Mutating a minibinder against ribosome-binding factor A

Target, ribosome-binding factor A from Polyangiaceae: MGKDRSRSRAGARSGVDADSLFGGTAARKAQRKERQLCRQVQEAVSDALAALRDDVLQDVWVMDVEPAPDASRLAVIVRGGPSSPPDEVVARLERVAGYVRSEVAAAITRKRAPTLTFQVLPPEVAP

Starting binder, 66 residues: NIILIILQILFFIAYIIHKILLKMLNEFDKHHHHHSKEVKKLERLFKEFGRIKHKLRNEIAELEAQ

Two binder helices lie against a target site that runs from a helix (S46, D47, A50, A51), through a loop (L52, R53) and a short helical stretch (D55, Q58, D59), to a strand bearing W61. All structures and binding outcomes here come from computation, not measurement. Each trial mutates the best design so far and is compared with it.

1. How would binding shift with L to V at position 25, where the binder's first helix rests against target R53? It would probably not shift, so the leucine stays. Valine still reaches R53, which suggests that a smaller aliphatic side chain can serve here.

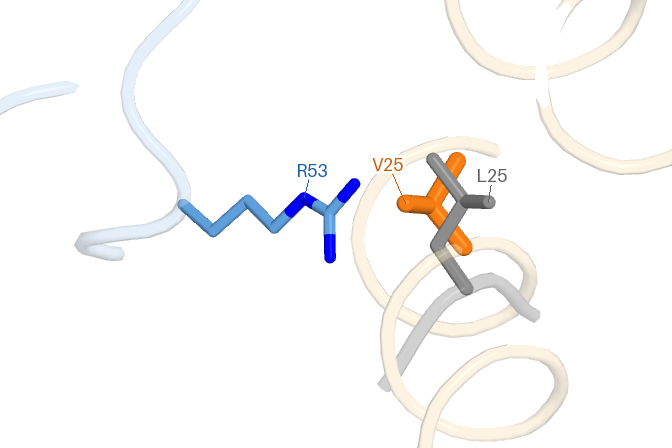
L to V at position 25 beside target R53, with the old side chain gray, the new one orange and target residues blue. Dashes in these pictures mark polar contacts in a single prediction; the text goes by what most predictions agree on, which may be fewer bonds.

2. Binder D29 forms a salt bridge with target R53, while in the second helix R57 leans on target W61 and N58 hydrogen-bonds to it. Does combining D to M at position 29, R to L at 57 and N to L at 58 reduce affinity? Yes, predicted affinity falls sharply, and the model cannot place the binder reliably. Nonpolar replacements cannot make those polar bonds, a plausible cause, though no single mutation can be blamed.

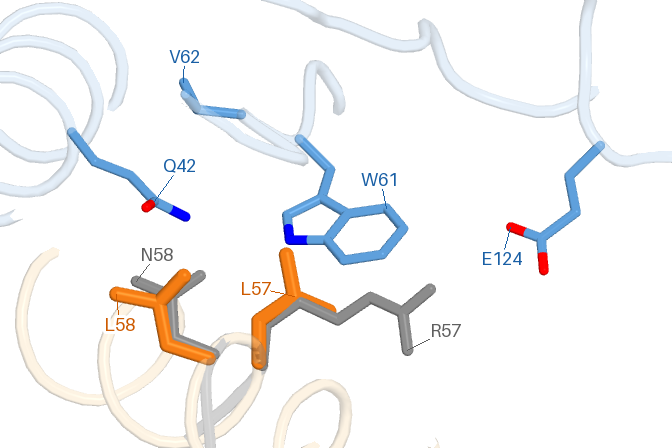
R to L at position 57 and N to L at 58, with target W61, V62 and E124.

3. Binder H34, in the loop, has no lasting target contact, G50 grazes target A50, and R57 lies against target W61. Is the binder worse after H to D at position 34, G to V at 50 and R to Y at 57? Yes, it is predicted to bind much worse, with no dependable binding geometry. Valine may crowd a spot where glycine fits, or the arginine may be missed.

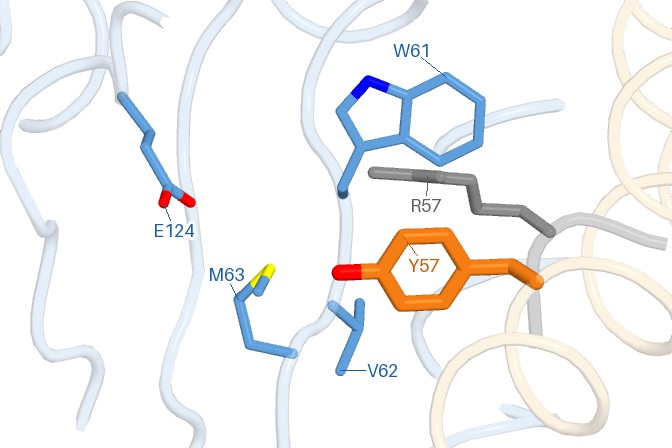
R to Y at position 57, with target W61, M63 and E124.

4. Binder Y15 hydrogen-bonds to target D59, and G50 and R57 sit by target A50 and W61. Does Y to H at position 15, with G to N at 50 and R to K at 57, cost anything? Yes, predicted binding weakens and the placement becomes uncertain. Lysine preserves the charge at 57, so charge there is apparently not enough to offset these changes.

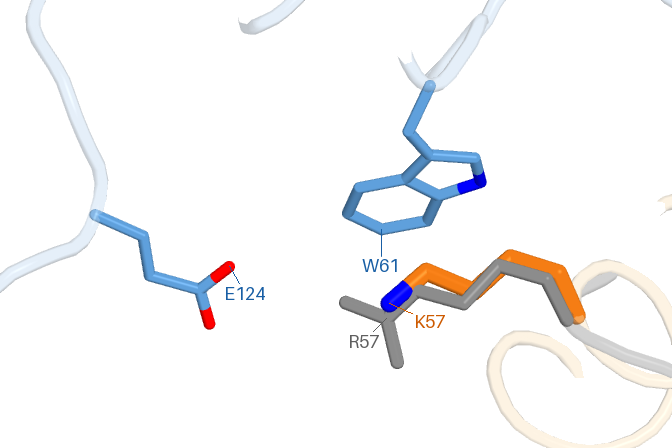
R to K at position 57, with target W61 and E124.

5. Binder N58 hydrogen-bonds to target W61, and A61 rests on that same ring. How would binding respond to N to H at position 58 with A to E at 61? It would likely stay about level, and neither mutation is kept. Neither new residue holds a steady target contact, so the old contacts seem dispensable in this design, or the two effects cancel.

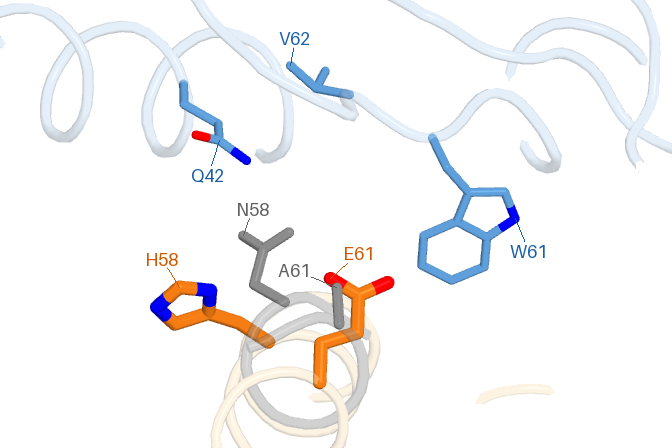
N to H at position 58 and A to E at 61, with target Q42, W61 and V62.

6. Binder K53 hydrogen-bonds to the backbone of target Q58. Does K to N at position 53 lower affinity? No, predicted affinity seems steady, and the lysine stays. Asparagine makes no lasting contact, and binder H18 leaves target A50. New contacts may compensate: binder H54 meets target V62, and R57 bonds to the backbone of target D59.

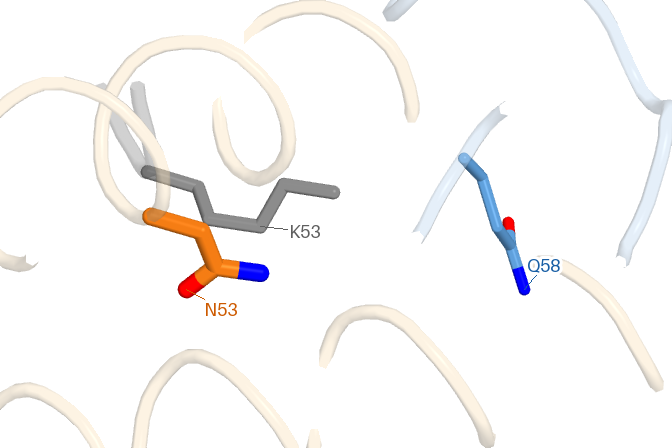
K to N at position 53, with target Q58.

7. Binder E43 pairs with target R53, and N58 bonds to target W61. Is this a poorer binder after E to V at position 43 and N to L at 58? Yes, it is expected to bind worse, and its position on the target is unresolved. Either lost polar bond could be responsible.

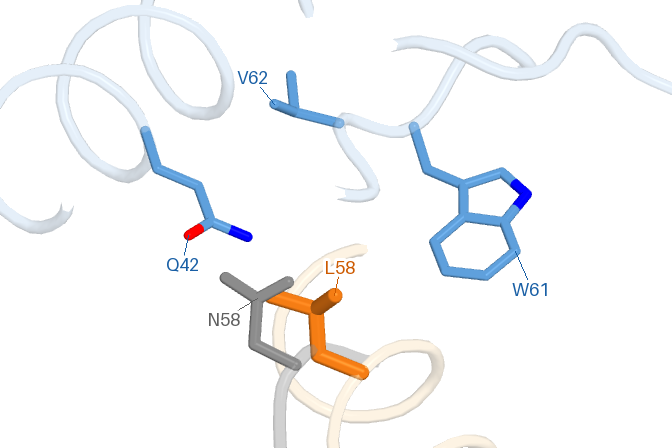
N to L at position 58, with target Q42, W61 and V62.

8. Binder F46 nestles against target A51, L52 and R53. Is there a price for F to A at position 46? Yes, predicted binding drops, and no reliable complex emerges. This lone mutation points to the ring: a methyl group probably cannot cover the same stretch of target.

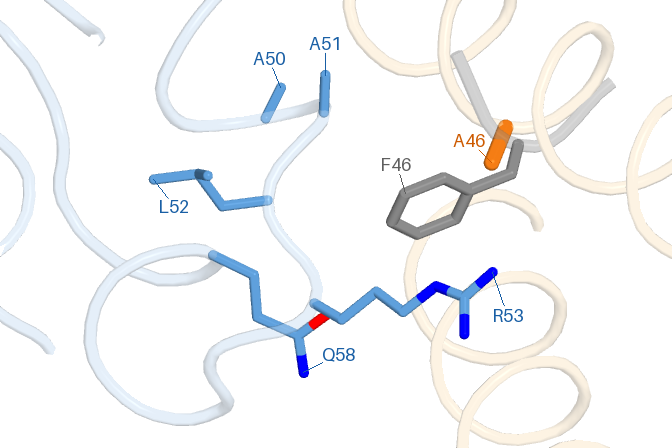
F to A at position 46, with target A51, L52 and R53.

9. Binder L22 touches target R53 and D55, F46 covers target A51 to R53, and H54 lies on target S46 and A50. What would L to Y at position 22, F to Y at 46 and H to I at 54 do to binding? It would probably strengthen, and all three are carried forward. Y22 extends its reach to target D54 and Q58. Y46 keeps the ring's contacts and adds hydrogen bonds to target Q58 and the L52 backbone. I54 retains S46, while binder Y15 loses its bond to target D59. Tyrosine's ring and hydroxyl seem to suit this partly polar surface, though the three mutations share the credit.

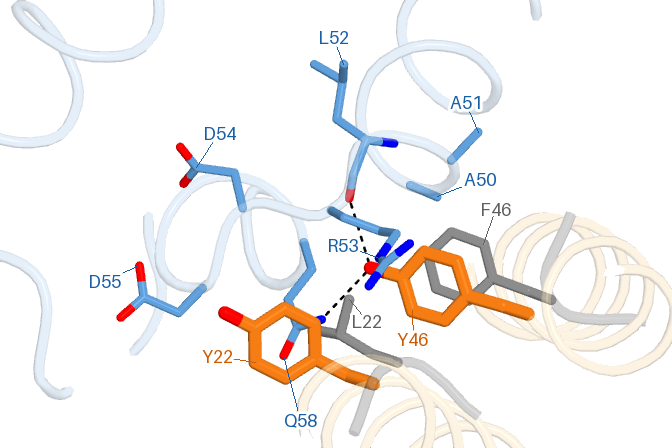
F to Y at position 46 and L to Y at 22, with target L52, R53, D54, D55 and Q58.

10. Binder L25 now lies against target R53 and also hydrogen-bonds to it through the backbone. Does L to W at position 25 diminish affinity? Yes, computed affinity decreases, and the binder has no clear placement. Since valine was tolerated earlier, the indole is probably too bulky.

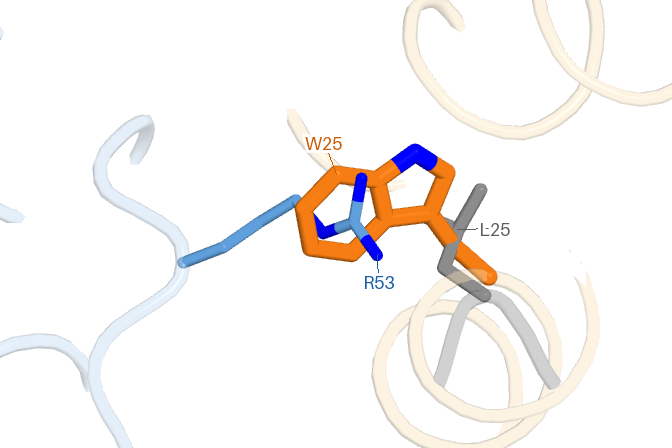
L to W at position 25, with target R53.

11. Binder H18 now only brushes target A50 and Q58, and E64 has no steady contact. Is the binder worse for H to Y at position 18 and E to K at 64? No, it is predicted to bind better, and both are kept. Y18 rests on target Q58 and bonds to the A50 backbone, and binder Y15 regains target D59. Tyrosine's longer reach may explain the gain, but K64, though still without a steady contact, could help through charge near an acidic site.

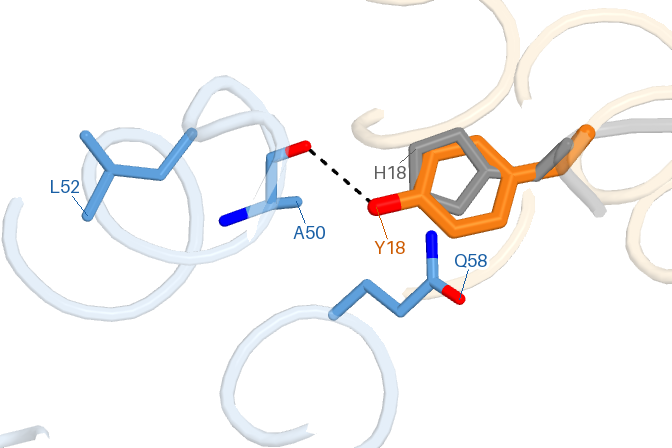
H to Y at position 18, with target A50, L52 and Q58.

12. Binder K55 skims target E43, and R57 lies on target W61. Do K to L at position 55 and R to K at 57 cost any binding? Yes, the predicted loss is large, with no trustworthy arrangement of the pair. Every variant replacing R57 has fared worse, hinting that its flat guanidinium group suits the indole, but it has never changed alone.

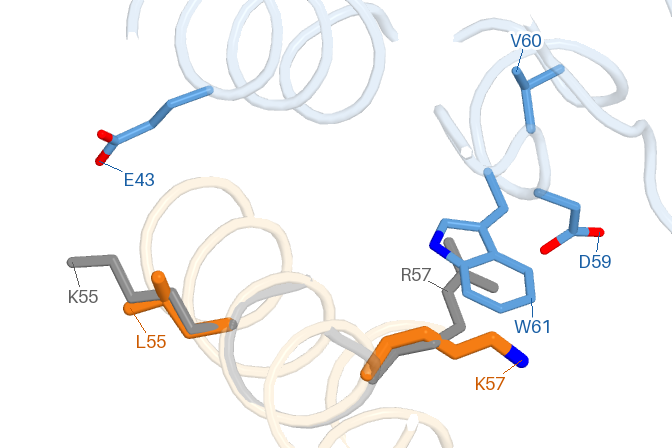
R to K at position 57 and K to L at 55, with target E43, D59 and W61.

13. Binder E43 and R51 form salt bridges with target R53 and D47, respectively. How would binding shift with E to V at position 43 and R to F at 51? It would likely weaken greatly, and the modelled placement is unreliable. Both target charges would lose a partner, which may explain the drop.

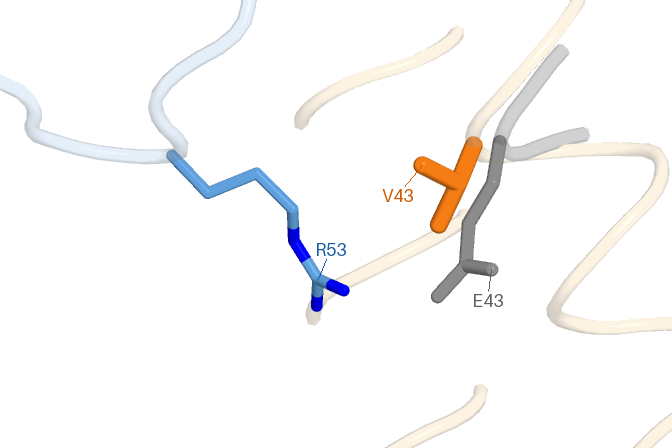
E to V at position 43, with target R53.

14. Binder K19 bonds to target Q58 and pairs with D59, while L25 and E43 engage target R53. Does combining K to N at position 19, L to T at 25 and E to D at 43 reduce affinity? Yes, predicted affinity falls steeply, leaving the geometry in doubt. Asparagine lacks lysine's charge, threonine is more polar than leucine, and aspartate is shorter than glutamate; any of these could matter.

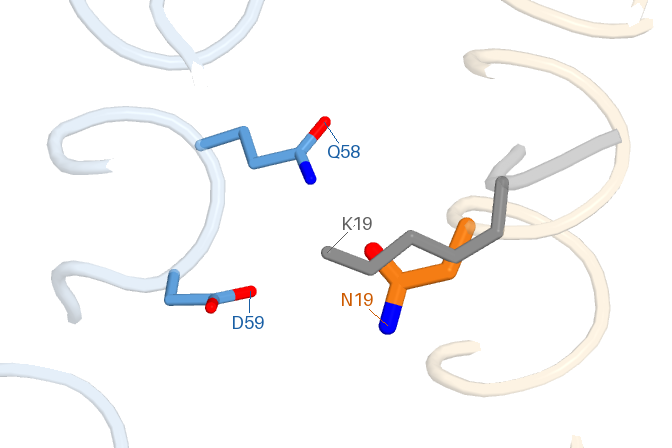
K to N at position 19, with target Q58 and D59.

15. Binder L25 touches target R53, and K47 rests on target A51. Is the binder worse after L to V at position 25 and K to E at 47? Yes, it is predicted to bind far worse, without a credible placement. Valine was harmless in the starting design, so suspicion falls on the glutamate, which target D47 may repel, although the binder has changed since then.

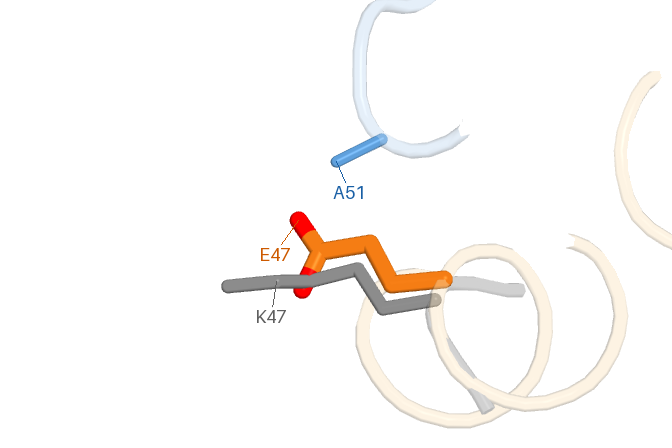
K to E at position 47, with target A51.

16. Binder N58 hydrogen-bonds to target W61. Does N to H at position 58, on its own, cost anything? No, predicted binding improves greatly, and the mutation is kept. The binder shifts: H58 lies against target W61, M63 and E124 and hydrogen-bonds to W61 and E124. Binder K47 gains a salt bridge with target D47, and F11 meets target P127, while binder Y15, Y18 and K19 lose hydrogen bonds. An imidazole can both pack and bond, which probably suits this patch. It brought no gain in trial 5, perhaps because of the accompanying glutamate at 61 or the different residues elsewhere.

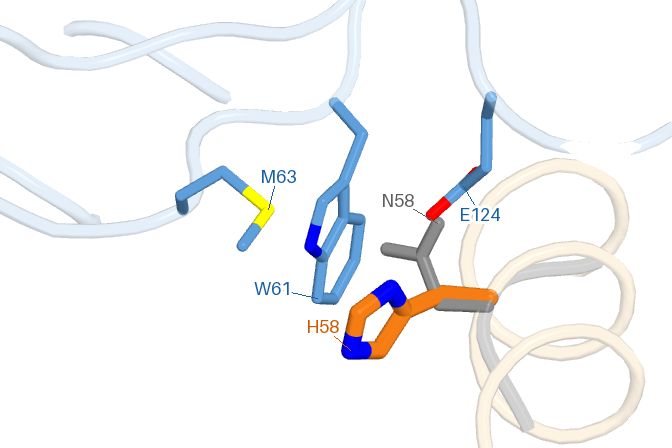
N to H at position 58, with the old binder overlaid on the new pose, beside target W61, M63 and E124.

The best design overall carries the mutations from trials 9, 11 and 16. It has a confidently modelled interface and is predicted to bind far better than the start.

Final binder: NIILIILQILFFIAYIIYKILYKMLNEFDKHHHHHSKEVKKLERLYKEFGRIKIKLRHEIAELKAQ

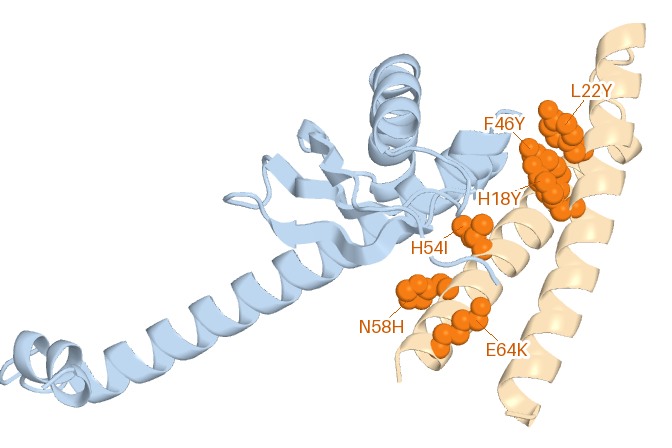
The whole final complex, with the target pale blue, the binder pale orange and side chains that differ from the start as orange spheres.

The predictions favor surrounding target R53 with binder acids at 29 and 43, tyrosines at 22 and 46, and a modest aliphatic residue at 25. They favor positive side chains facing the target's acids: binder K47 and R51 at D47, K53 at D59, and R57 at D59 and E124. Binder Y18 covers target Q58, and I54 and H58 meet target W61, with the histidine also reaching target E124.

The clearest things to avoid, by these predictions, are alanine at binder position 46 and tryptophan at 25. Replacing G50 or R57, removing salt bridges, and putting an acid at 47 or leucine at 58 also look unfavorable, though those mutations were only tried in combinations.